Designing a nanobody against the UPF0102 protein A3D77_06570

The target is A3D77_06570, a protein of the UPF0102 family from Candidatus Gottesmanbacteria. The sequence used here may be one domain of it.

Target sequence: MNSPLLPHNLNLGSIGEEIASSYLQKKGFHIIDKNFRIRGGEIDLIGIWGKILIFIEVKTRIGDTFGPPEEAIDKRKLYHVTKSAEYYKLLHPHLPDTMRIDAVCISLKNDLTLEYINHYENVTG

The binder is a nanobody, a single antibody domain with three binding loops, CDR1 to CDR3.

Starting nanobody: DVQLQESGGGLVQAGGSLRLSCAASGSTSRFFIMGWWRQAPGKEREFVARIILRNDIQLADSVKGRFTISIDSAENTLALQMNRLKPEDTAVYYCFALSVGNYWGQGTQVTVSS

Predicted complex (target, then binder):
């Protein structure tokens, strides 16, 4: 790698989650929780949109070395997100019963300017 | 909706100093990356300095030890202190901010005479 502008300890996930949270809030989401973890799964963001409880997987890439962030969304990962979401609802029974899993994919250029943000609704259905 | 306004550019002799400021206005939540880029005549725009998540500072190798970047949280302004200026620092300097999109200022000219 011939680009020393990126510190090796840069937390790309944290940048991506902040971008995704801000993006979704501008779309009318209420972000109510972040980084929910259980044994066997995790959920990056959790929000409410109208009367729908929405669990959000955030994928972020810098440059094109590992392909676009959409390629990191797969059925096995979504299965684990689904299990974590069901458990989250059990822990929070007053939240809406209608649930959905979304993905937000964020691509940054090597100079850390934004290339795109894409929001994919209902990625399990 | 976001407007970035640079100030502080001008003409200075080599070895001198300038301080650039960038004020952000408009309705936006938060900037996750803020920084300075520059473009010399006939060259591509290049990175100078940035702050990531308000605490991780990065500087281009060509300006390390000479330039300092900071944010004034009270006024939500980004600053670039430029010391020991060289003729090769001559460029239009652009303020940049990242939130849910890329935001650029209109640029301020810095000219360093020999």
């Amino acid at each position: 790698m011939n680009s020393p502008l990126l510190p090796h300890n840069l937390n790309l996930g944290s940048i991506g989650e902040e971008i995704a949270s801000s993006y979704l809030q501008k779309k009318g989401f209420h972000i109510i929780d972040k980084n929910f973890r259980i044994r066997g799964g995790e959920i990056d963001l959790i929000g409410i949109w109208g009367k729908i409880l929405i669990f959000i997987e955030v994928k972020t890439r810098i440059g094109d070395t590992f392909g676009p962030p959409e390629e990191a969304i797969d059925k096995r990962k979504l299965y684990h997100v689904t299990k974590s979401a069901e458990y989250y609802k059990l822990l929070h029974p007053h939240l809406p019963d209608t649930m959905r899993i979304d993905a937000v994919c964020i691509s940054l250029k090597n100079d850390l300017t934004l290339e795109y943000i894409n929001h994919y609704e209902n990625v399990t259905g | 909706d976001v407007q970035l306004q640079e100030s502080g550019g001008g003409l200075v002799q080599a070895g001198g100093s300038l301080r650039l400021s960038c004020a952000a206005s408009g309705s936006t939540s938060r900037f996750f990356i803020m920084g300075w880029w520059r473009q010399a005549p006939g060259k591509e725009r290049e990175f100078v300095a940035r702050i990531i998540l308000r605490n991780d500072i990065q500087l281009a190798d060509s300006v390390k030890g000479r330039f300092t970047i900071s944010i004034d949280s009270a006024e939500n302004t980004l600053a670039l202190q430029m010391n020991r200026l060289k003729p090769e620092d001559t460029a239009v300097y652009y303020c940049f901010a990242l939130s849910v999109g890329n935001y650029w200022g209109q640029g301020t000219q810095v000219t360093v005479s020999s």

The site on the target has a helical face running from Ser14 to Lys26, where the hydrophobic Ile15 and Ile19 sit beside Glu18, Ser22 and Tyr23. It also takes in a loop from Asp111 to Leu114, the strand residues Leu108 and Ile117, and Leu5, Pro7 and Leu10 near the N-terminus. Residues are numbered sequentially along each chain, so the nanobody's numbers follow no antibody scheme.

All structures here are predictions, and every effect on binding is computed from them rather than measured. At the start, the nanobody's CDR1 lies along the helix, with Arg30 forming a salt bridge to target Glu18. CDR2 reaches both the early part of the helix and the Asp111 loop, while CDR3 spans from that loop to target Lys26. Each mutant is made from, and compared with, the parent sequence, meaning the best design so far.

Mutant 1. Ser99Leu and Gly101Glu, both in CDR3, are together computed to be unfavorable. Ser99 only grazes target Ile19, and leucine adds no more than a brush with Ser22. Position 101 stays at the fringe of target Leu114 as either glycine or glutamate. CDR2 picks up some packing against target Pro7 and Leu10, so the contacts offer no clear reason for the setback. The parent sequence stays as it is.

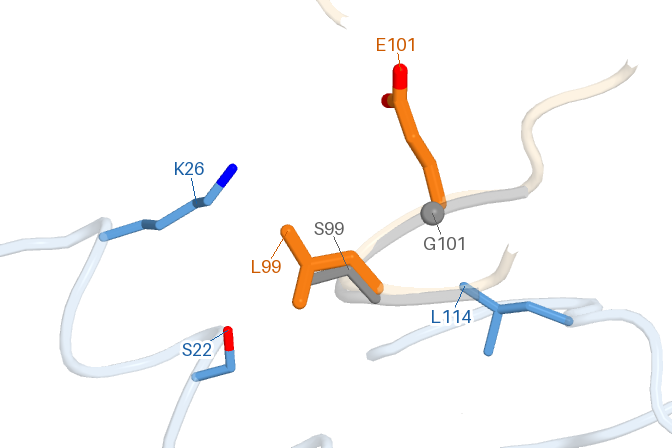
Ser99Leu and Gly101Glu with target Ser22, Lys26 and Leu114; old side chains are gray, new ones orange and target residues blue. These views use one predicted model apiece and draw its polar contacts as dashes; a bond that most other predictions lack is treated as absent in the text.

Mutant 2. For Phe32Arg in CDR1, the computed effect is unfavorable. The phenyl ring rests on target Glu18, Ile19 and Ser22. Arginine still lies against Glu18 and Ile19, and it adds a salt bridge to Glu18 and hydrogen bonds to that residue's backbone and to Ser22. That sounds like a good trade, but a flexible, charged side chain is costly to immobilize and strip of water, and a ring may simply suit this partly hydrophobic patch better. Phe32 is retained.

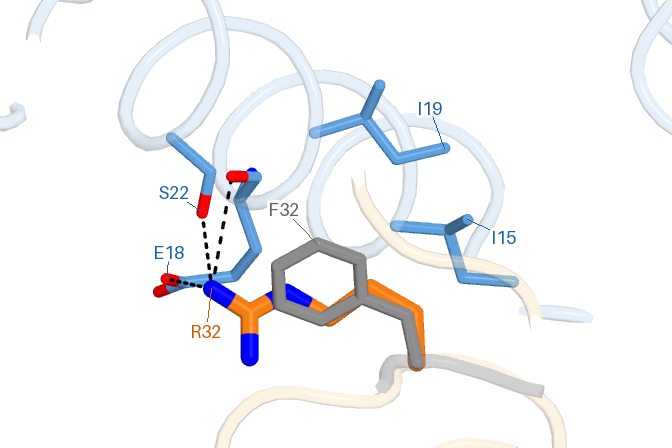
Phe32Arg beside target Ile15, Glu18, Ile19 and Ser22.

Mutant 3. Ser29Phe in CDR1 and Val100Thr in CDR3 are computed to be favorable as a pair. Both act at target Lys26. Ser29 hardly reaches it, whereas phenylalanine settles against it. Threonine, nearly the same shape as valine, preserves the packing on target Ser22, Tyr23 and Lys26 and adds a hydrogen bond to the lysine. Lysine offers both a greasy stem and a polar tip, so either substitution could be helping. Both enter the parent sequence.

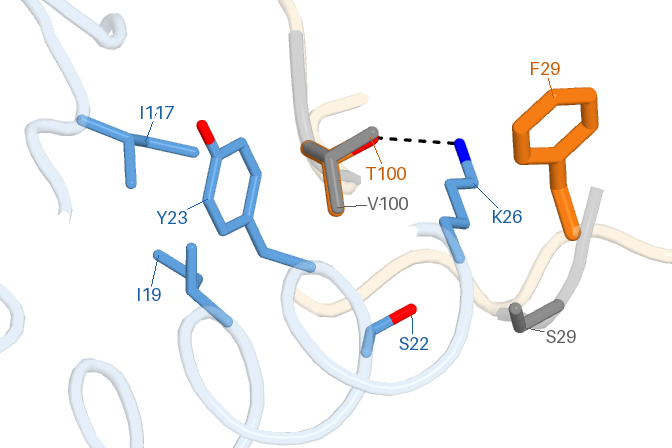
Val100Thr and Ser29Phe with target Ile19, Ser22, Tyr23, Lys26 and Ile117.

Mutant 4. Combining Ile33Gln in CDR1 with the reversion Thr100Val in CDR3 is computed to be unfavorable. Ile33 sits against target Leu112, and glutamine exchanges that hydrophobic contact for a hydrogen bond to the leucine's backbone. Val100 stays on target Ser22 and Tyr23 but loses both the packing and the hydrogen bond at Lys26. The nanobody's Leu98 also slips off target Thr113. Either substitution could account for the result, and neither is kept.

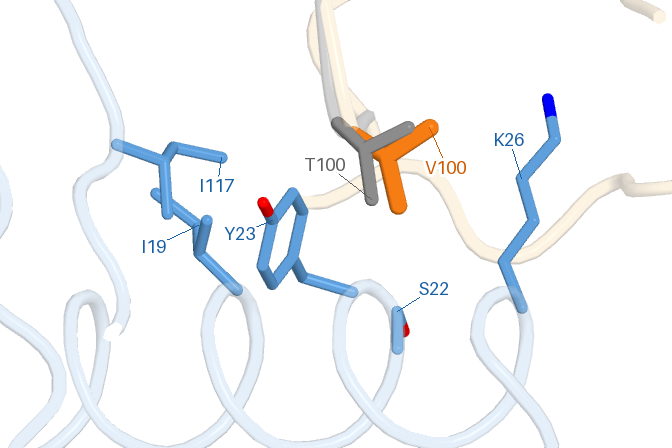
Thr100Val with target Ile19, Ser22, Tyr23, Lys26 and Ile117.

Mutant 5. On its own, Thr28Ile in CDR1 is computed to be favorable. Neither threonine nor isoleucine makes a consistent contact with the target, and the nanobody's Phe29 and Thr100 actually stop packing against target Lys26. The contacts do not explain this gain. An effect on the shape of CDR1 is possible, though nothing here demonstrates it. Ile28 joins the parent sequence.

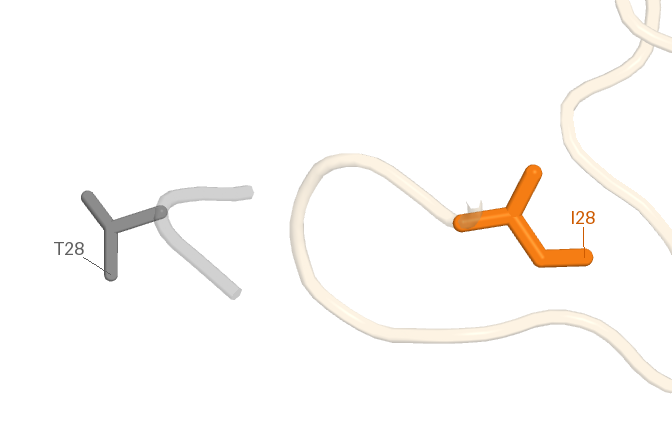
Thr28Ile, with the old binder laid onto the new pose and no target residue close enough to be drawn.

Mutant 6. Ser99Leu returns in CDR3, this time alone, and its computed effect is unfavorable. As before, leucine merely skims target Ile19 and Ser22. Framework Trp104 gains contact with target Thr113, but the nanobody's Leu98 loses that same partner and its Leu53 leaves target Ser14. The larger side chain seems to disturb the fit without finding a pocket of its own. This also suggests that Ser99Leu could have been enough to hold back mutant 1. Serine stays.

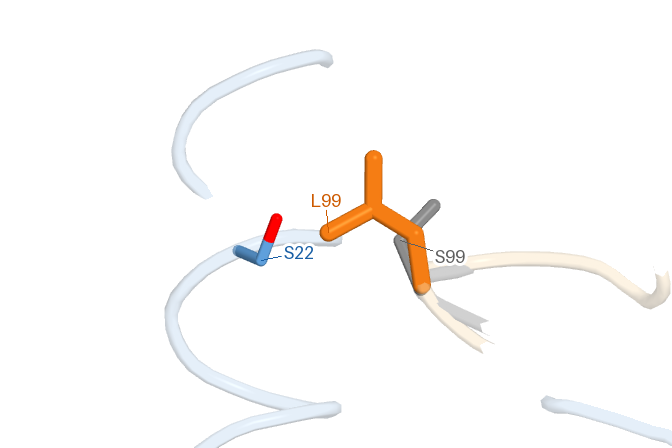
Ser99Leu next to target Ser22.

Mutant 7. Two CDR3 substitutions, Phe96Met and Ser99Gly, are computed to be strongly unfavorable. Methionine lies against target Thr113 as phenylalanine does, glycine remains at the edge of target Ile19, and the nanobody's Thr100 even regains its packing on Lys26. Nothing in those contacts accounts for so large a drop. Losing a rigid ring and introducing a flexible glycine could each loosen CDR3, but this mutant cannot separate the two. Both are discarded.

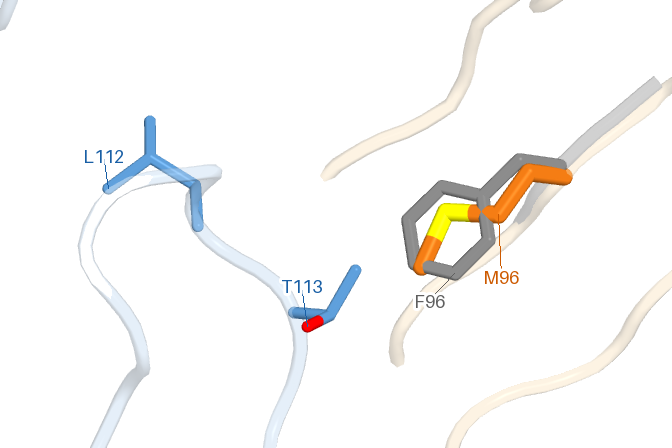
Phe96Met with target Leu112 and Thr113.

Mutant 8. With Gln58Trp in CDR2 and Asn102Trp in CDR3, the computed result is strongly unfavorable. In the parent sequence, Gln58 makes only glancing contact with target Pro7 and Leu112. Asn102 is more involved, nestling against target Thr113 and Leu114 and hydrogen bonding to the Leu114 backbone. The mutant yields no reliable model of the complex, so its new contacts cannot be described. Tryptophan may be too bulky at either position, and the pair is dropped.

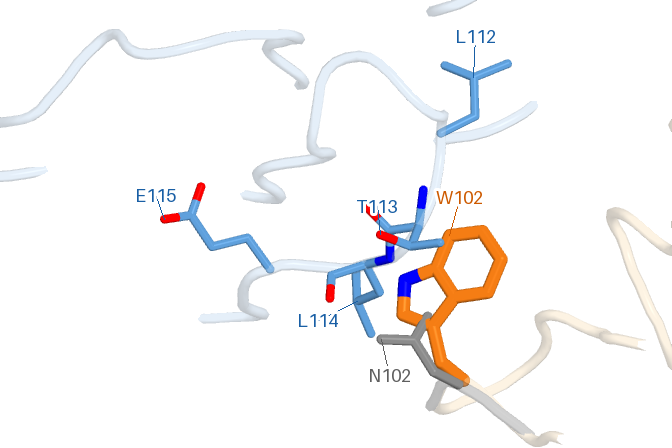
Asn102Trp, laid onto the earlier design's pose, with target Leu112, Thr113, Leu114 and Glu115.

Mutant 9. The single CDR2 substitution Arg50Gln is computed to be strongly unfavorable. Arg50 hydrogen bonds to the backbone of target Asp111 and lies along Leu112. With glutamine, the prediction no longer settles on a trustworthy binding arrangement. Glutamine can donate hydrogen bonds too, but it is shorter and uncharged, so arginine's reach or its charged head probably helps to fix the nanobody on this loop. Arg50 remains.

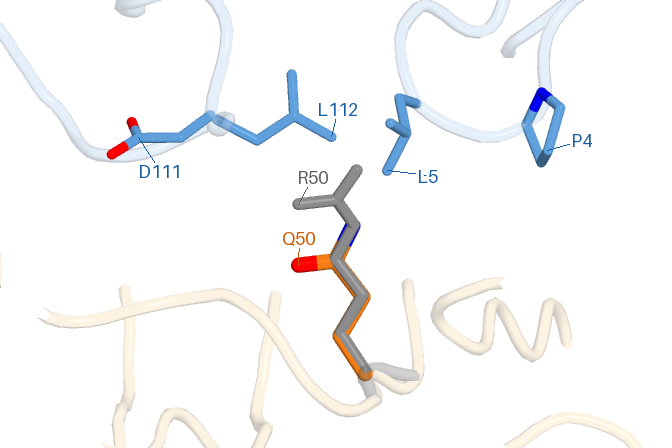
Arg50Gln, laid onto the earlier design's pose, with target Pro4, Leu5, Asp111 and Leu112.

Mutant 10. Asn102Gly in CDR3 also comes out as strongly unfavorable in the computation. Glycine has no side chain to stand in for asparagine against target Thr113 and Leu114, where the parent sequence also makes a backbone hydrogen bond, and the complex cannot be modelled with confidence. Read alongside mutant 8, this suggests that the position wants a compact polar side chain, although only the glycine is tested alone. The parent sequence keeps Asn102.

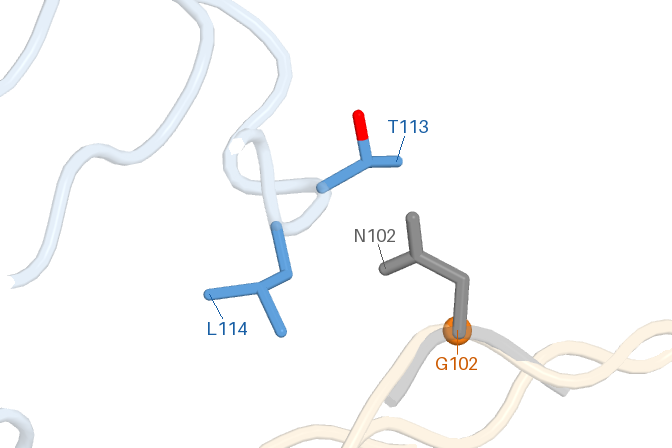
Asn102Gly, laid onto the earlier design's pose, with target Thr113 and Leu114.

Mutant 11. Arg50Lys, which preserves the positive charge in CDR2, is computed to be strongly unfavorable. Lysine reproduces the hydrogen bond to the target Asp111 backbone and the contact with Leu112. The nanobody even gains packing elsewhere, with Trp37 on target Asp111, Ile52 on Leu112 and Thr100 on Lys26. The contacts therefore leave the drop unexplained. Since neither glutamine nor lysine can replace it, the likely inference is that arginine's broad, flat guanidinium group matters beyond its charge. Arginine stays.

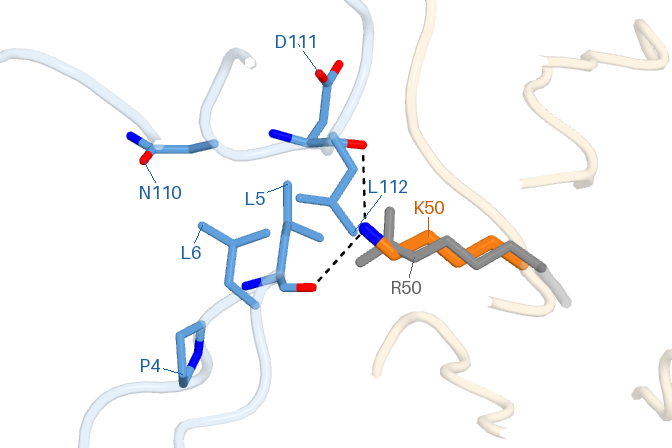
Arg50Lys among target Pro4, Leu5, Leu6, Asn110, Asp111 and Leu112.

Mutant 12. Taken together, Phe96Asn and Leu98Ile in CDR3 are computed to be strongly unfavorable. In the parent sequence, Phe96 covers target Thr113, while Leu98 bridges the helix and the loop by touching Ile19, Thr113 and Leu114. No dependable pose emerges for the mutant. Asparagine removes a large hydrophobic surface, and isoleucine moves the side chain's branch closer to the backbone, so either could spoil the fit. Neither is carried forward.

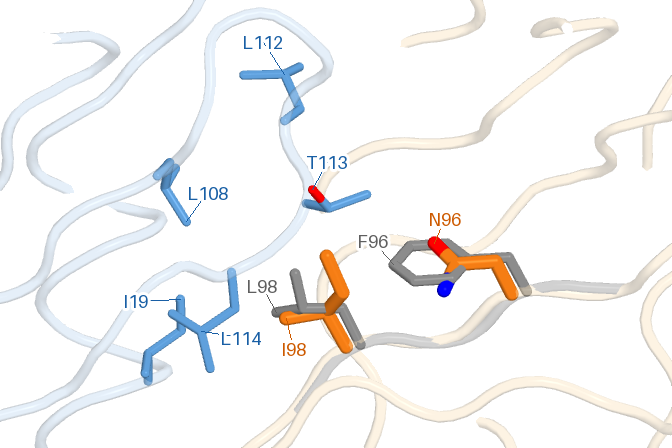
Leu98Ile and Phe96Asn with target Ile19, Leu108, Leu112, Thr113 and Leu114.

Mutant 13. Leu98Met in CDR3 is computed to be roughly neutral. Methionine keeps leucine's contacts with target Ile19 and Leu114 but gives up Thr113. Meanwhile, the nanobody's Leu53 gains target Glu18 and its Thr100 gains Ile117. A flexible hydrophobic side chain of similar size appears to fill this space about as well as leucine. With no clear advantage to the change, Leu98 remains.

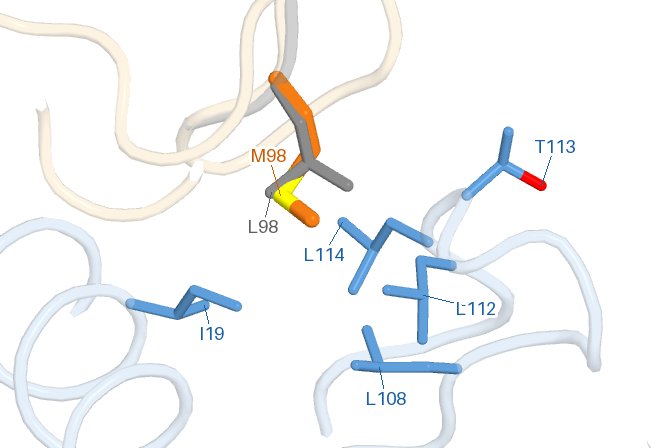
Leu98Met with target Ile19, Leu108, Leu112, Thr113 and Leu114.

Mutant 14. Pairing Leu53His in CDR2 with Ser99Asn in CDR3 is computed to be unfavorable. Leu53 rests on target Ser14 and Ile15, whereas histidine sits on Ile15 and Glu18. Asn99 makes only faint contact with target Ile19 and Lys26. A polar ring may be a poorer partner for Ile15 than leucine is, but every mutant that replaces Ser99 has fallen behind, so the cause is uncertain. The parent sequence is unchanged.

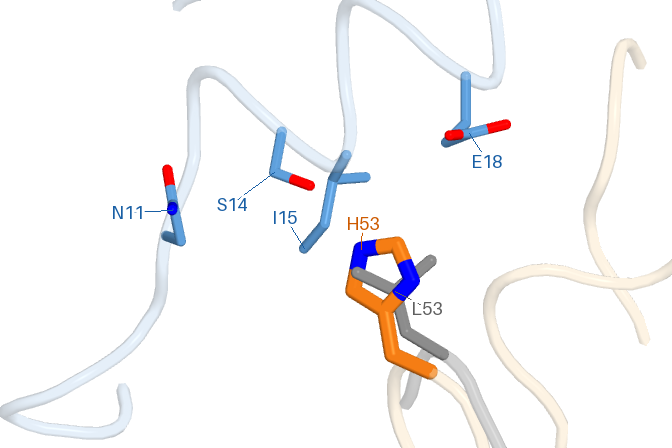
Leu53His with target Asn11, Ser14, Ile15 and Glu18.

Mutant 15. Phe32Trp in CDR1 and Gly101Tyr in CDR3 together make little computed difference. Tryptophan stays on target Glu18 and Ile19, hydrogen bonds to the Glu18 backbone, and replaces packing on Ser22 with a hydrogen bond. Tyr101 only brushes target Lys26 and Leu114. Elsewhere, the nanobody's Phe47 gains target Pro4 and its Leu53 gains Glu18, while Leu98 loses Ile19 and Thr113. These gains and losses may cancel, and neither substitution is adopted.

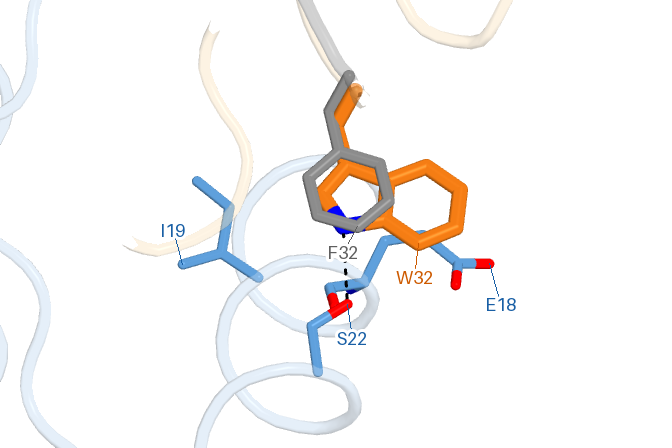
Phe32Trp against target Glu18, Ile19 and Ser22.

Mutant 16. Phe32His in CDR1 with Gly101Glu in CDR3 is computed to be favorable. Like tryptophan, histidine keeps a ring on target Glu18 and Ile19 while hydrogen bonding to the Glu18 backbone and Ser22. Glu101, like glycine, scarcely reaches target Leu114. The nanobody's Leu53 gains target Glu18, and its Leu98 loses Thr113 but this time holds on to Ile19. Arginine makes the same hydrogen bonds at position 32, so any benefit from histidine probably lies in offering them from a compact ring. Glu101 may contribute too, since neither substitution is tested alone. Both are kept.

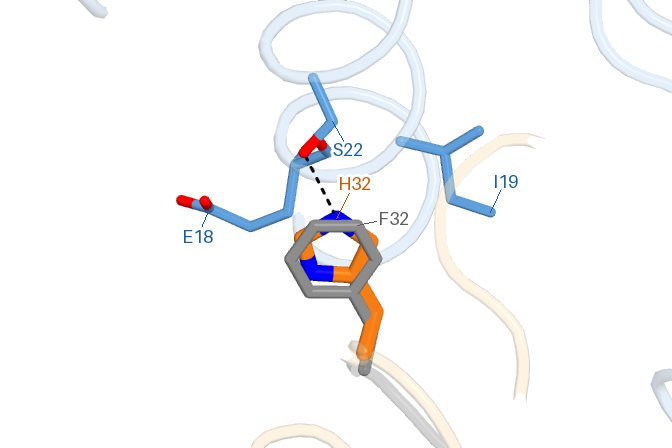
Phe32His against target Glu18, Ile19 and Ser22.

Mutant 16 is the best design overall, and its computed improvement over the starting nanobody is large. It carries Thr28Ile, Ser29Phe, Phe32His, Val100Thr and Gly101Glu. Its interface is predicted with confidence, although whether it binds in reality is unknown.

Final nanobody: DVQLQESGGGLVQAGGSLRLSCAASGSIFRFHIMGWWRQAPGKEREFVARIILRNDIQLADSVKGRFTISIDSAENTLALQMNRLKPEDTAVYYCFALSTENYWGQGTQVTVSS

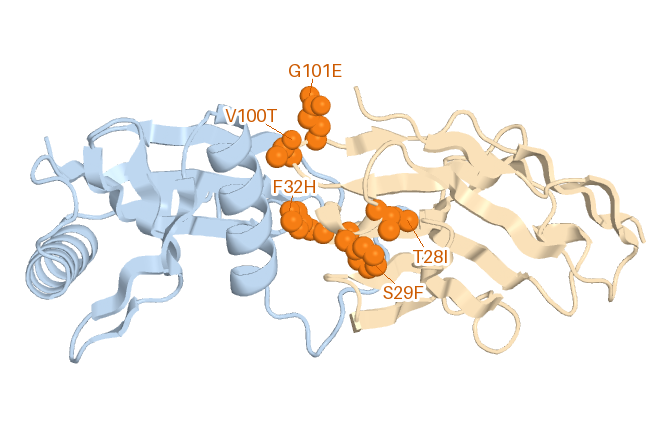
The whole final complex, with the target in pale blue, the binder in pale orange and the side chains that differ from the start as orange spheres.

The predictions favor a binder that holds the target's Asp111 to Leu114 loop and its helix at once. On the loop, the clearest requirements are the nanobody's Arg50, which in the final model hydrogen bonds to the backbones of target Leu5 and Asp111, and Asn102, which bonds to the backbone of Leu114. Around them, the favored designs keep hydrophobic side chains: Ile33 on target Leu112, Phe96 on Thr113, and leucine or methionine at 98 on Leu114. The evidence for Ile33 and Phe96 comes only from paired substitutions.

On the helix, the predictions lean toward leucine at nanobody position 53 over target Ile15, a compact ring that can hydrogen bond at 32 over Glu18, Ile19 and Ser22, and threonine at 100 beside Ser22 and Tyr23. They also favor Ile28, for no visible reason, while Phe29 and Glu101 come along with partners and have no separately demonstrated benefit. They argue against exchanging Arg50 even for lysine, stripping the side chain from 102, putting arginine at 32, or enlarging Ser99 to leucine. On this target, an extra contact or salt bridge is not by itself a sign of stronger predicted binding.